# Substitutions in a nanobody against a bacterial transcriptional regulator

The target was a bacterial transcriptional regulator.

Target sequence: MKAIIEVKRRGSVFNPARKQIAEAGRGRTPDYRLSFESARTLFAELTPARLDLLNTLRGLGPSSVYALAKAAGRNYSNVHTDIARLTELGLVDRNEDDTVEVKFNAVEIRMALEQAA

Starting nanobody, numbered sequentially along the chain: QVQLVESGGGLVQPGGSLRLSCAASGFTLSTYNMGWFRQDPGKEREFVAALLASGGATAYADSVKGRFTISRDNAKNTLYLQMNNPKPEDTAVYYCARTREGANVRYPSSVDYWGQGTQVTVSS

Co-folded model of the target and the binder:
Amino acid sequence: MKAIIEVKRRGSVFNPARKQIAEAGRGRTPDYRLSFESARTLFAELTPARLDLLNTLRGLGPSSVYALAKAAGRNYSNVHTDIARLTELGLVDRNEDDTVEVKFNAVEIRMALEQAA
Amino acid sequence: QVQLVESGGGLVQPGGSLRLSCAASGFTLSTYNMGWFRQDPGKEREFVAALLASGGATAYADSVKGRFTISRDNAKNTLYLQMNNPKPEDTAVYYCARTREGANVRYPSSVDYWGQGTQVTVSS
């Protein structure tokens, strides 16, 4: 399962059928798709530090936020804040034992450019 | 008192369209992460789509991406799910949901309030 992070195309949603055809018949676990209004809002939420944190957590497996902060070499309070937001965005799971984890095996960031006039 | 009331379900033909509405009362819809889930009999509720309060980000299950669109109308305090090109596998009861603050929008366990549900049936 991948997390596919997208920037919405300005002023248009007029090609859903094309995407359907490309996705049909894959036969694997569905990907998670998260779309932002602009590149600015995307990178305001998915900063380099937060993206690095996702990768560190993926490598650790289920971990306390404290253990994650230690592994990342980062301040606990800042890591706690980053994890809280990544959780709301659907990118981090919190388990019943209060550990956190990343279940995606990849994050893909996509931005479709405008079609040429 | 927080309340979510879905409407707009019914029978639709494959390739057609249907719009689900969720009227919210007792809270300002735009300040919460909101979502749509669906359920087949005997199964757990499945994530369909979410609209995040801050930043306006939207999320979709891969099975509906490009066909369904989540949106809201703040003046009407109403959440929508536009269902274009529905398929027979989209047949389910659809639920409007408000996600608990700080919780992952993909999971039914993160929901603090559910609507009553509205049936969508895509004819074969």

All structures were predicted, and every binding outcome was computed from them rather than measured.

## p.Gly55Tyr/p.Ala103Gly

In the starting nanobody, CDR2 Gly55 only brushed target Glu37, and CDR3 Ala103 grazed target Thr87 and Glu88. The predicted effect was positive, and this variant became the incumbent.

Tyr55 lay against target Thr41, Ala44 and Glu45, while Gly103 remained peripheral. The ring plausibly covered surface that glycine had left bare, although neither substitution was tested alone.

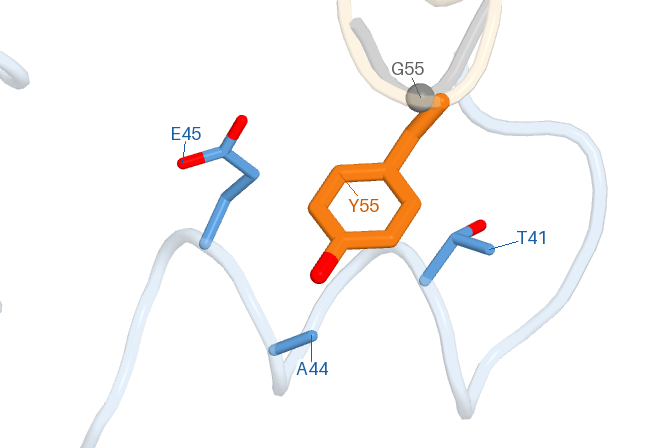
p.Gly55Tyr beside target Thr41, Ala44 and Glu45, with the old residue in gray, the new in orange and the target's in blue. Each close-up shows one of several predicted models, with close polar atoms joined by dashes; the discussion ignores those that don't recur across predictions.

## p.Leu52Phe

Leu52 in CDR2 rested on target Leu89. Phenylalanine was predicted to be neutral, so the incumbent stayed.

The ring reached target Leu34 as well, and binder Thr58 gained a hydrogen bond to target Lys8, but binder Arg106 lost its packing against target Gly90. This hydrophobic patch apparently accommodated a larger residue without rewarding it.

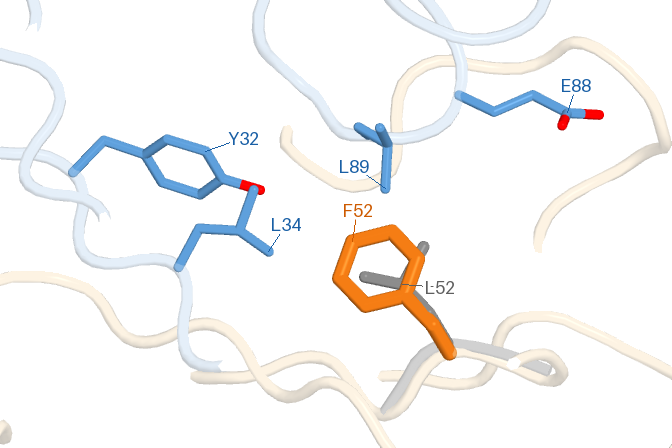
p.Leu52Phe among target Tyr32, Leu34, Glu88 and Leu89.

## p.Leu52Gly/p.Gly56Tyr/p.Asn104Glu

In CDR2, Leu52 contacted target Leu89, and Gly56 skimmed target Lys8 and Glu37. CDR3 Asn104 sat against target Thr87 and Gly90, hydrogen-bonding to the Val92 backbone and Asp93. The predicted effect was strongly negative.

The variant could not be placed reliably on the target. Removing a hydrophobic side chain and putting a carboxylate beside target Asp93 were both plausible causes.

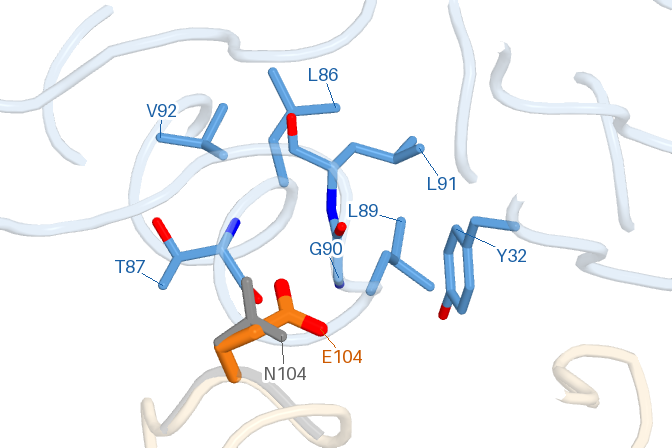
p.Asn104Glu laid onto the incumbent's pose, near target Thr87, Gly90 and Val92.

## p.Gly102Lys/p.Asn104His/p.Arg106Met

In CDR3, the Gly102 backbone hydrogen-bonded to target Glu88, and Asn104 to target Val92 and Asp93. Arg106 lay against target Tyr32 and Gly90, bonded to the Gly90 backbone and formed a salt bridge with Asp93. This combination was predicted to be highly deleterious.

Lys102 kept the backbone bond and touched target Ala84, while His104 bonded to target Gly90 and Asp93. Met106 retained only target Tyr32, and framework Tyr60 lost its backbone bond to target Arg33. Methionine cannot replace arginine's polar interactions, which probably contributed.

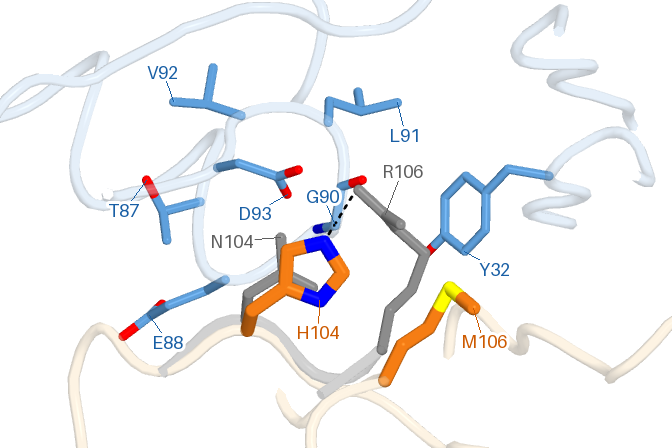
p.Asn104His and p.Arg106Met with target Tyr32, Gly90 and Asp93.

## p.Val105Asn

CDR3 Val105 made only glancing contact with target Tyr32 and the stretch from Thr87 to Gly90. Asparagine had a negative predicted effect and was not kept.

Asn105 hydrogen-bonded to target Tyr32 and the Gly90 backbone, but its neighbors Asn104 and Arg106 lost packing against target Thr87 and Gly90, respectively. The new bonds may not have repaid the cost of desolvating an amide and disturbing the loop.

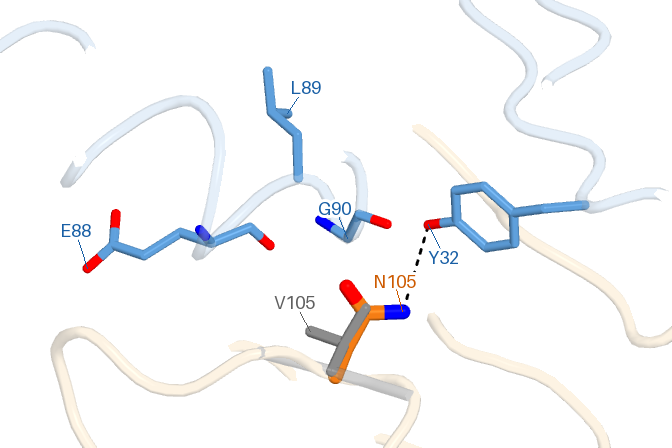
p.Val105Asn beside target Tyr32, Glu88, Leu89 and Gly90.

## p.Leu52Gln/p.Ala57Leu/p.Gly102Pro

CDR2 Leu52 and Ala57 touched target Leu89 and Phe36, respectively, and the binder's Gly102 backbone bonded to target Glu88. Replacing all three was predicted to be severely deleterious.

No dependable pose emerged. Proline lacks an amide hydrogen and restricts the backbone, glutamine brings polarity to a hydrophobic patch, and leucine might crowd target Phe36. Any of these could have mattered.

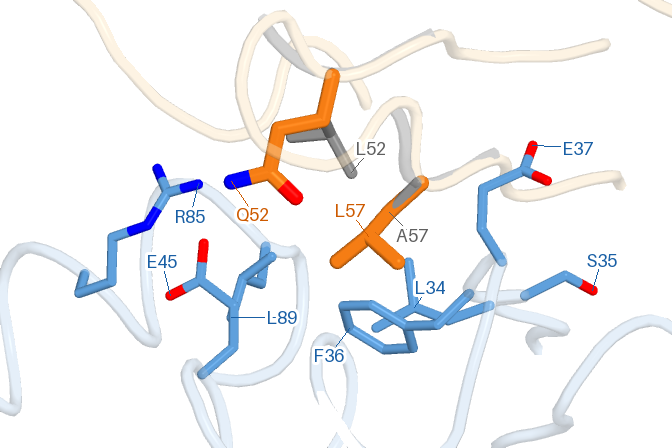
p.Leu52Gln and p.Ala57Leu superposed on the incumbent's pose, with target Leu34, Phe36 and Leu89.

## p.Gly102Asn/p.Arg106Gly

Binder Gly102 supplied the backbone bond to target Glu88, while Arg106 engaged target Tyr32, Gly90 and Asp93. The predicted effect was large and negative.

The binding geometry was left uncertain. Glycine offers neither arginine's reach nor its charge, a likely liability, though asparagine at 102 could also have altered the loop.

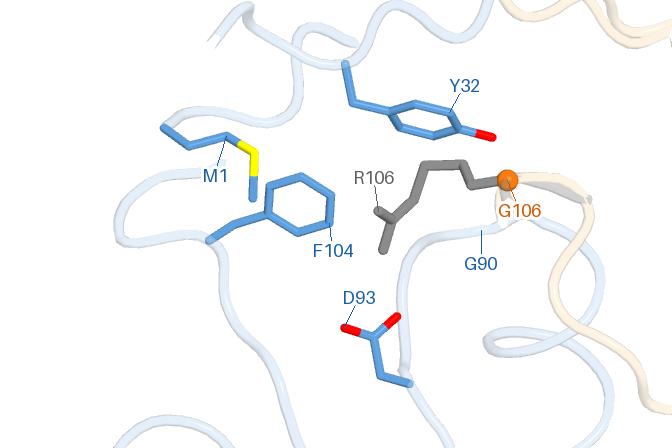
p.Arg106Gly with target Tyr32, Gly90, Asp93 and Phe104.

## p.Ser54Ala/p.Tyr55Arg/p.Gly102Glu

CDR2 Ser54 hydrogen-bonded to target Glu45 and Arg85, Tyr55 covered target Thr41, Ala44 and Glu45, and CDR3 Gly102 bonded to target Glu88. Together the substitutions were predicted to be strongly deleterious.

New contacts could not be assigned with confidence. Loss of the serine hydroxyl or tyrosine ring may have hurt, as may repulsion between binder Glu102 and target Glu88.

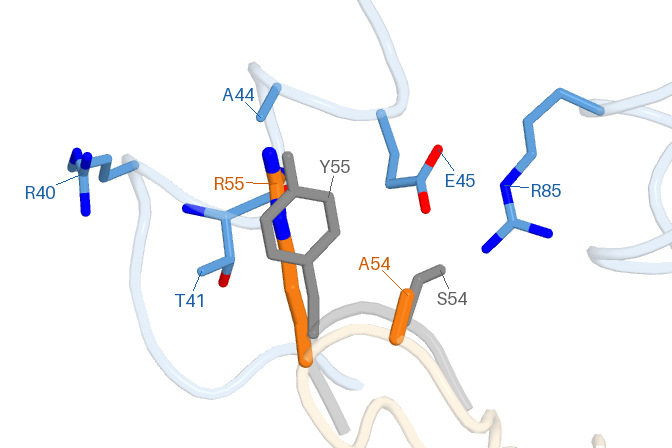
p.Tyr55Arg and p.Ser54Ala laid onto the incumbent's pose, near target Thr41, Glu45 and Arg85.

## p.Ala57Asn/p.Gly102Arg

Binder Ala57 sat against target Phe36, and Gly102 met target Glu88 through its backbone. The predicted effect was negative, leaving the incumbent in place.

Both interactions survived, and Asn57 added a hydrogen bond to the target's Ser35 backbone, while binder Tyr55 lost contact with target Ala44. These changes did not readily explain the decline.

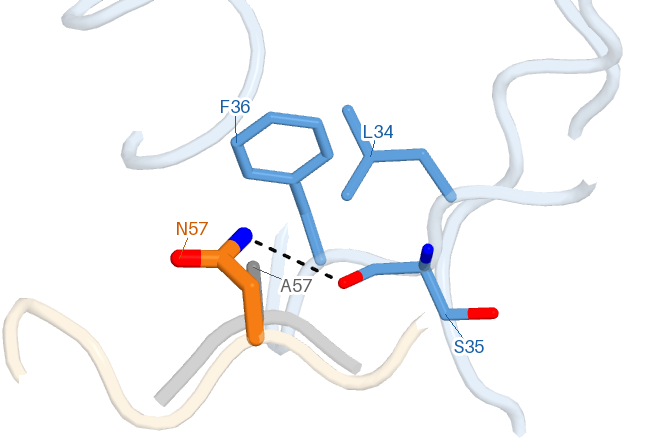
p.Ala57Asn alongside target Leu34, Ser35 and Phe36.

## p.Asn33Asp/p.Asn104Ile/p.Tyr107Leu

CDR1 Asn33 lay just within reach of target Glu88. In CDR3, Asn104 and Tyr107 both hydrogen-bonded to target Asp93, the former also to the Val92 backbone. This variant was predicted to be highly deleterious.

It yielded no trustworthy complex. Aliphatic side chains cannot make those hydrogen bonds, and binder Asp33 may have added repulsion from target Glu88.

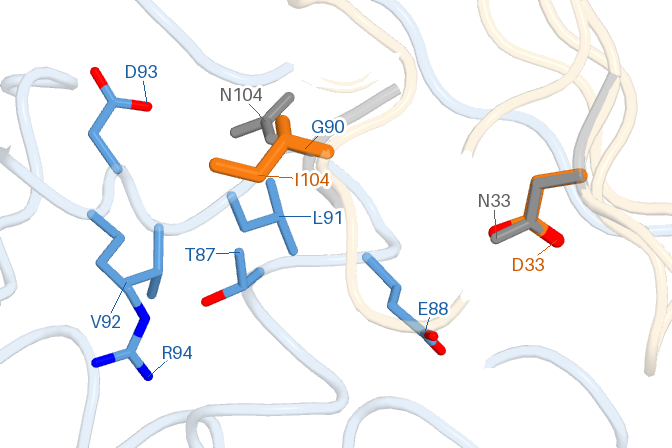
p.Asn104Ile and p.Asn33Asp overlaid on the incumbent's pose, with target Glu88, Val92 and Asp93.

## p.Thr58Tyr/p.Asn104Val

CDR2 Thr58 paired backbone to backbone with target Ser35, while CDR3 Asn104 contacted target Thr87, Gly90, Val92 and Asp93. A strongly negative effect was predicted.

The pose shifted. Tyr58 kept the backbone bond and leaned on target Ser35, but Val104 made only faint contact, and binder Ser54 lost its bonds to target Glu45 and Arg85. Losing the amide at 104 seemed the likelier cause, though it was not isolated.

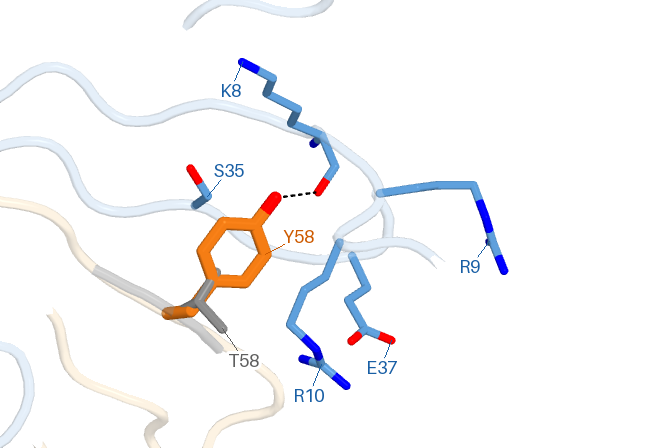
p.Thr58Tyr near target Lys8, Ser35 and Glu37.

## p.Tyr55Gly/p.Gly103Ser/p.Arg106Phe

Binder Tyr55 rested on target Thr41, Ala44 and Glu45, Gly103 grazed target Thr87 and Glu88, and Arg106 spanned target Tyr32, Gly90 and Asp93. The set was predicted to be severely deleterious.

No reliable arrangement was found. Removing the CDR2 ring together with the CDR3 salt bridge probably weakened both loops' modelled hold on the target.

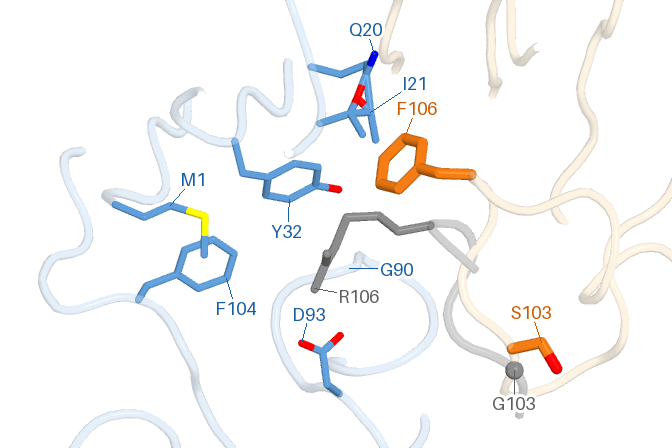
p.Arg106Phe and p.Gly103Ser with target Tyr32, Gly90, Asp93 and Phe104.

## p.Leu52Trp/p.Tyr55Leu/p.Asn104Ala

Binder Leu52 touched target Leu89, Tyr55 covered the surface around target Ala44, and Asn104 bonded to target Val92 and Asp93. Here the predicted effect was sharply negative.

The nanobody's placement was too uncertain to interpret. Tryptophan may have been too bulky, leucine may have fitted less well than the ring, and alanine could not supply asparagine's side-chain bonds.

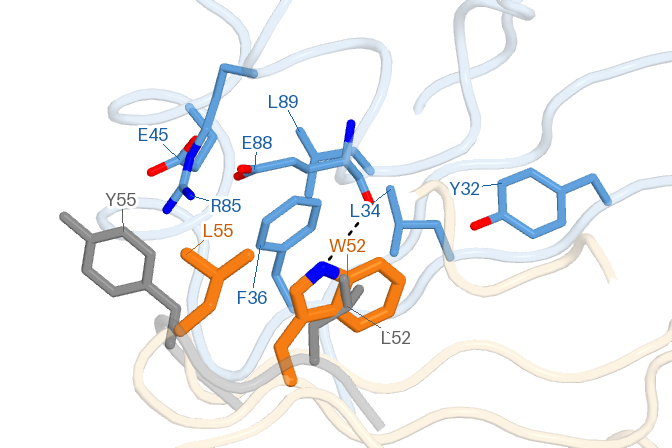
p.Tyr55Leu and p.Leu52Trp among target Leu34, Glu45, Arg85 and Leu89.

## p.Leu52Phe/p.Gly56Arg/p.Thr58Tyr

Within CDR2, Leu52 contacted target Leu89, Gly56 scarcely reached target Lys8 and Glu37, and Thr58 paired with the target's Ser35 backbone. The combination was predicted to be beneficial and became the new incumbent.

Phe52 contacted target Leu34 and Leu89. Arg56 made a backbone hydrogen bond and a salt bridge with target Glu37 and lay against Thr41. Tyr58 kept its backbone bond and added packing against target Lys8 and Ser35. Binder Tyr55 traded target Thr41 for Arg85, Leu89 and a hydrogen bond to Glu88, while binder Ser54 lost its bonds to target Glu45 and Arg85.

Since Phe52 alone had been neutral, the gain probably required Arg56, Tyr58 or both, perhaps by extending contact along the target's strand.

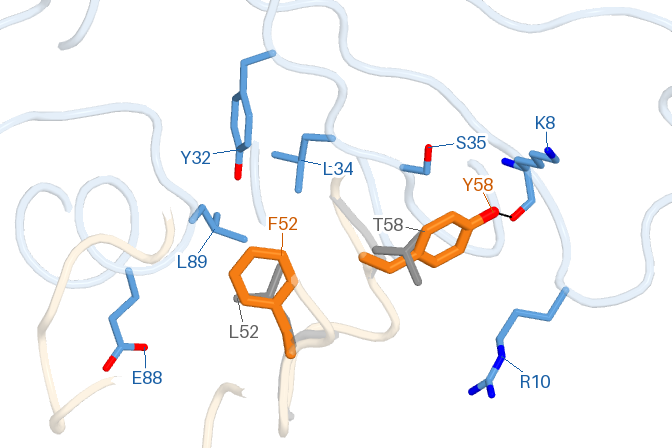
p.Thr58Tyr and p.Leu52Phe with target Lys8, Leu34, Ser35 and Leu89.

## p.Asn104Lys/p.Tyr107His

CDR3 Asn104 and Tyr107 shared target Asp93 as a hydrogen-bond partner, with Asn104 also holding the target's Val92 backbone. Their replacement had a strongly negative predicted effect.

No convincing pose resulted, although lysine complements aspartate in charge. The site may need the geometry of a short amide at 104, but histidine's contribution could not be separated.

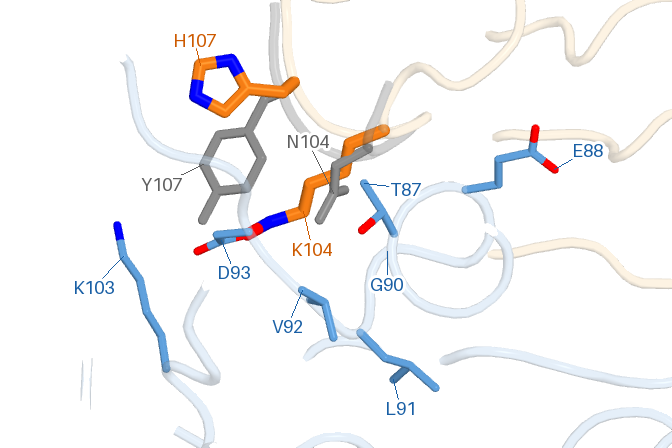
p.Asn104Lys and p.Tyr107His near target Val92, Asp93 and Lys103.

## p.Phe52Gly/p.Tyr55Val

Binder Phe52 covered target Leu34 and Leu89, while Tyr55 contacted target Glu45, Arg85, Glu88 and Leu89. Shrinking both was predicted to be highly deleterious.

Neither new residue maintained contact with the target, and binder Arg56 lost its backbone bond to target Glu37 and its packing against Thr41. The bulky pair may therefore have helped seat the rest of CDR2.

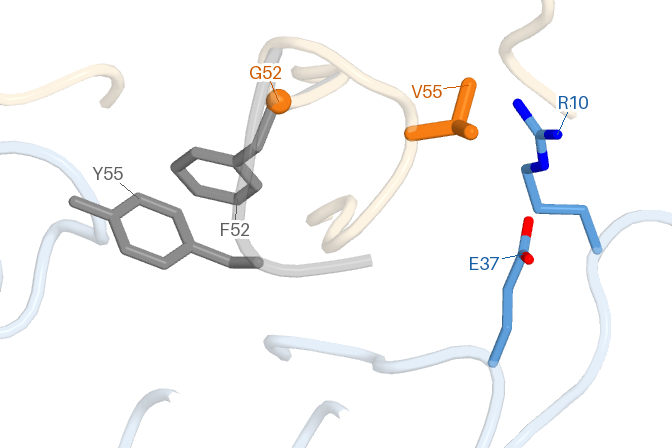
p.Tyr55Val and p.Phe52Gly, with the incumbent laid onto the variant's pose, near target Arg10 and Glu37.

## p.Tyr107Arg

CDR3 Tyr107 lay against target Asp93 and hydrogen-bonded to it. The predicted effect of arginine was positive, and the substitution was carried forward.

Arg107 formed a salt bridge with target Asp93, and framework Ala61 gained contact with target Pro30. Charge pairing apparently outweighed the proximity of the target's positive Lys103.

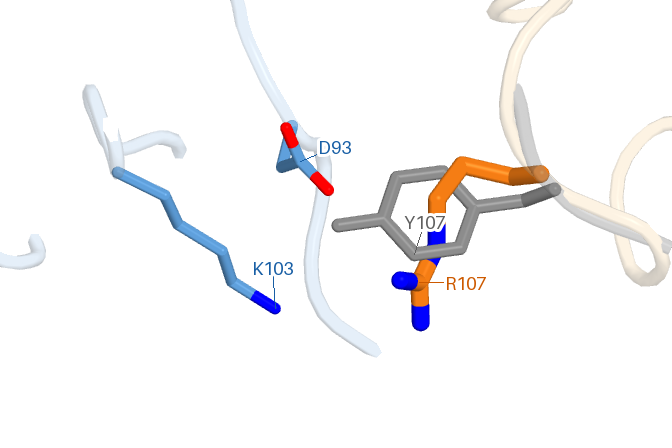
p.Tyr107Arg beside target Asp93 and Lys103.

## The resulting design and the target's preferences

The best design carried p.Leu52Phe/p.Gly55Tyr/p.Gly56Arg/p.Thr58Tyr/p.Ala103Gly/p.Tyr107Arg. Relative to the start, the combined predicted effect was strongly positive, and the interface was modelled with confidence.

Final sequence: QVQLVESGGGLVQPGGSLRLSCAASGFTLSTYNMGWFRQDPGKEREFVAALFASYRAYAYADSVKGRFTISRDNAKNTLYLQMNNPKPEDTAVYYCARTREGGNVRRPSSVDYWGQGTQVTVSS

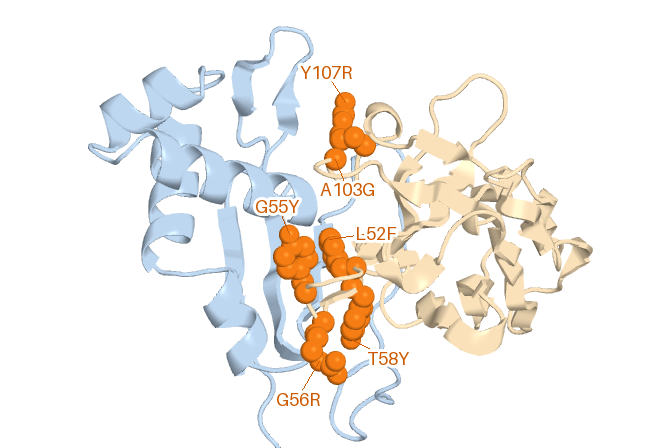
The whole final complex, with the target in pale blue, the binder in pale orange and side chains that differ from the start as orange spheres.

The predictions favored a binder that followed the target's Tyr32 to Phe36 strand and its flanks. Binder residues 56, 58, 60 and 62 made backbone bonds to target Glu37, Ser35, Arg33 and Asp31, respectively. Framework acids added salt bridges, from Asp62 to target Arg33 and from Asp40 and Glu46 to target Arg26, although these positions were never varied.

In CDR2, the preferred designs had leucine or phenylalanine at 52 against target Leu89, tyrosine at 55 against the target's helices, and alanine at 57 beside target Phe36. Arginine at 56, facing target Glu37, and tyrosine at 58 were favored as part of a combination.

In CDR3, the predictions favored glycine at 102, asparagine at 104 for the target's Val92 backbone, valine over asparagine at 105, and arginines at 106 and 107 around target Asp93. Every variant replacing binder Gly102, Asn104 or Arg106 fared worse, though always with other substitutions present. On that evidence, the changes to avoid were disturbing those three residues, stripping bulk from 52 and 55 together, and adding hydrogen bonds at the expense of neighboring packing.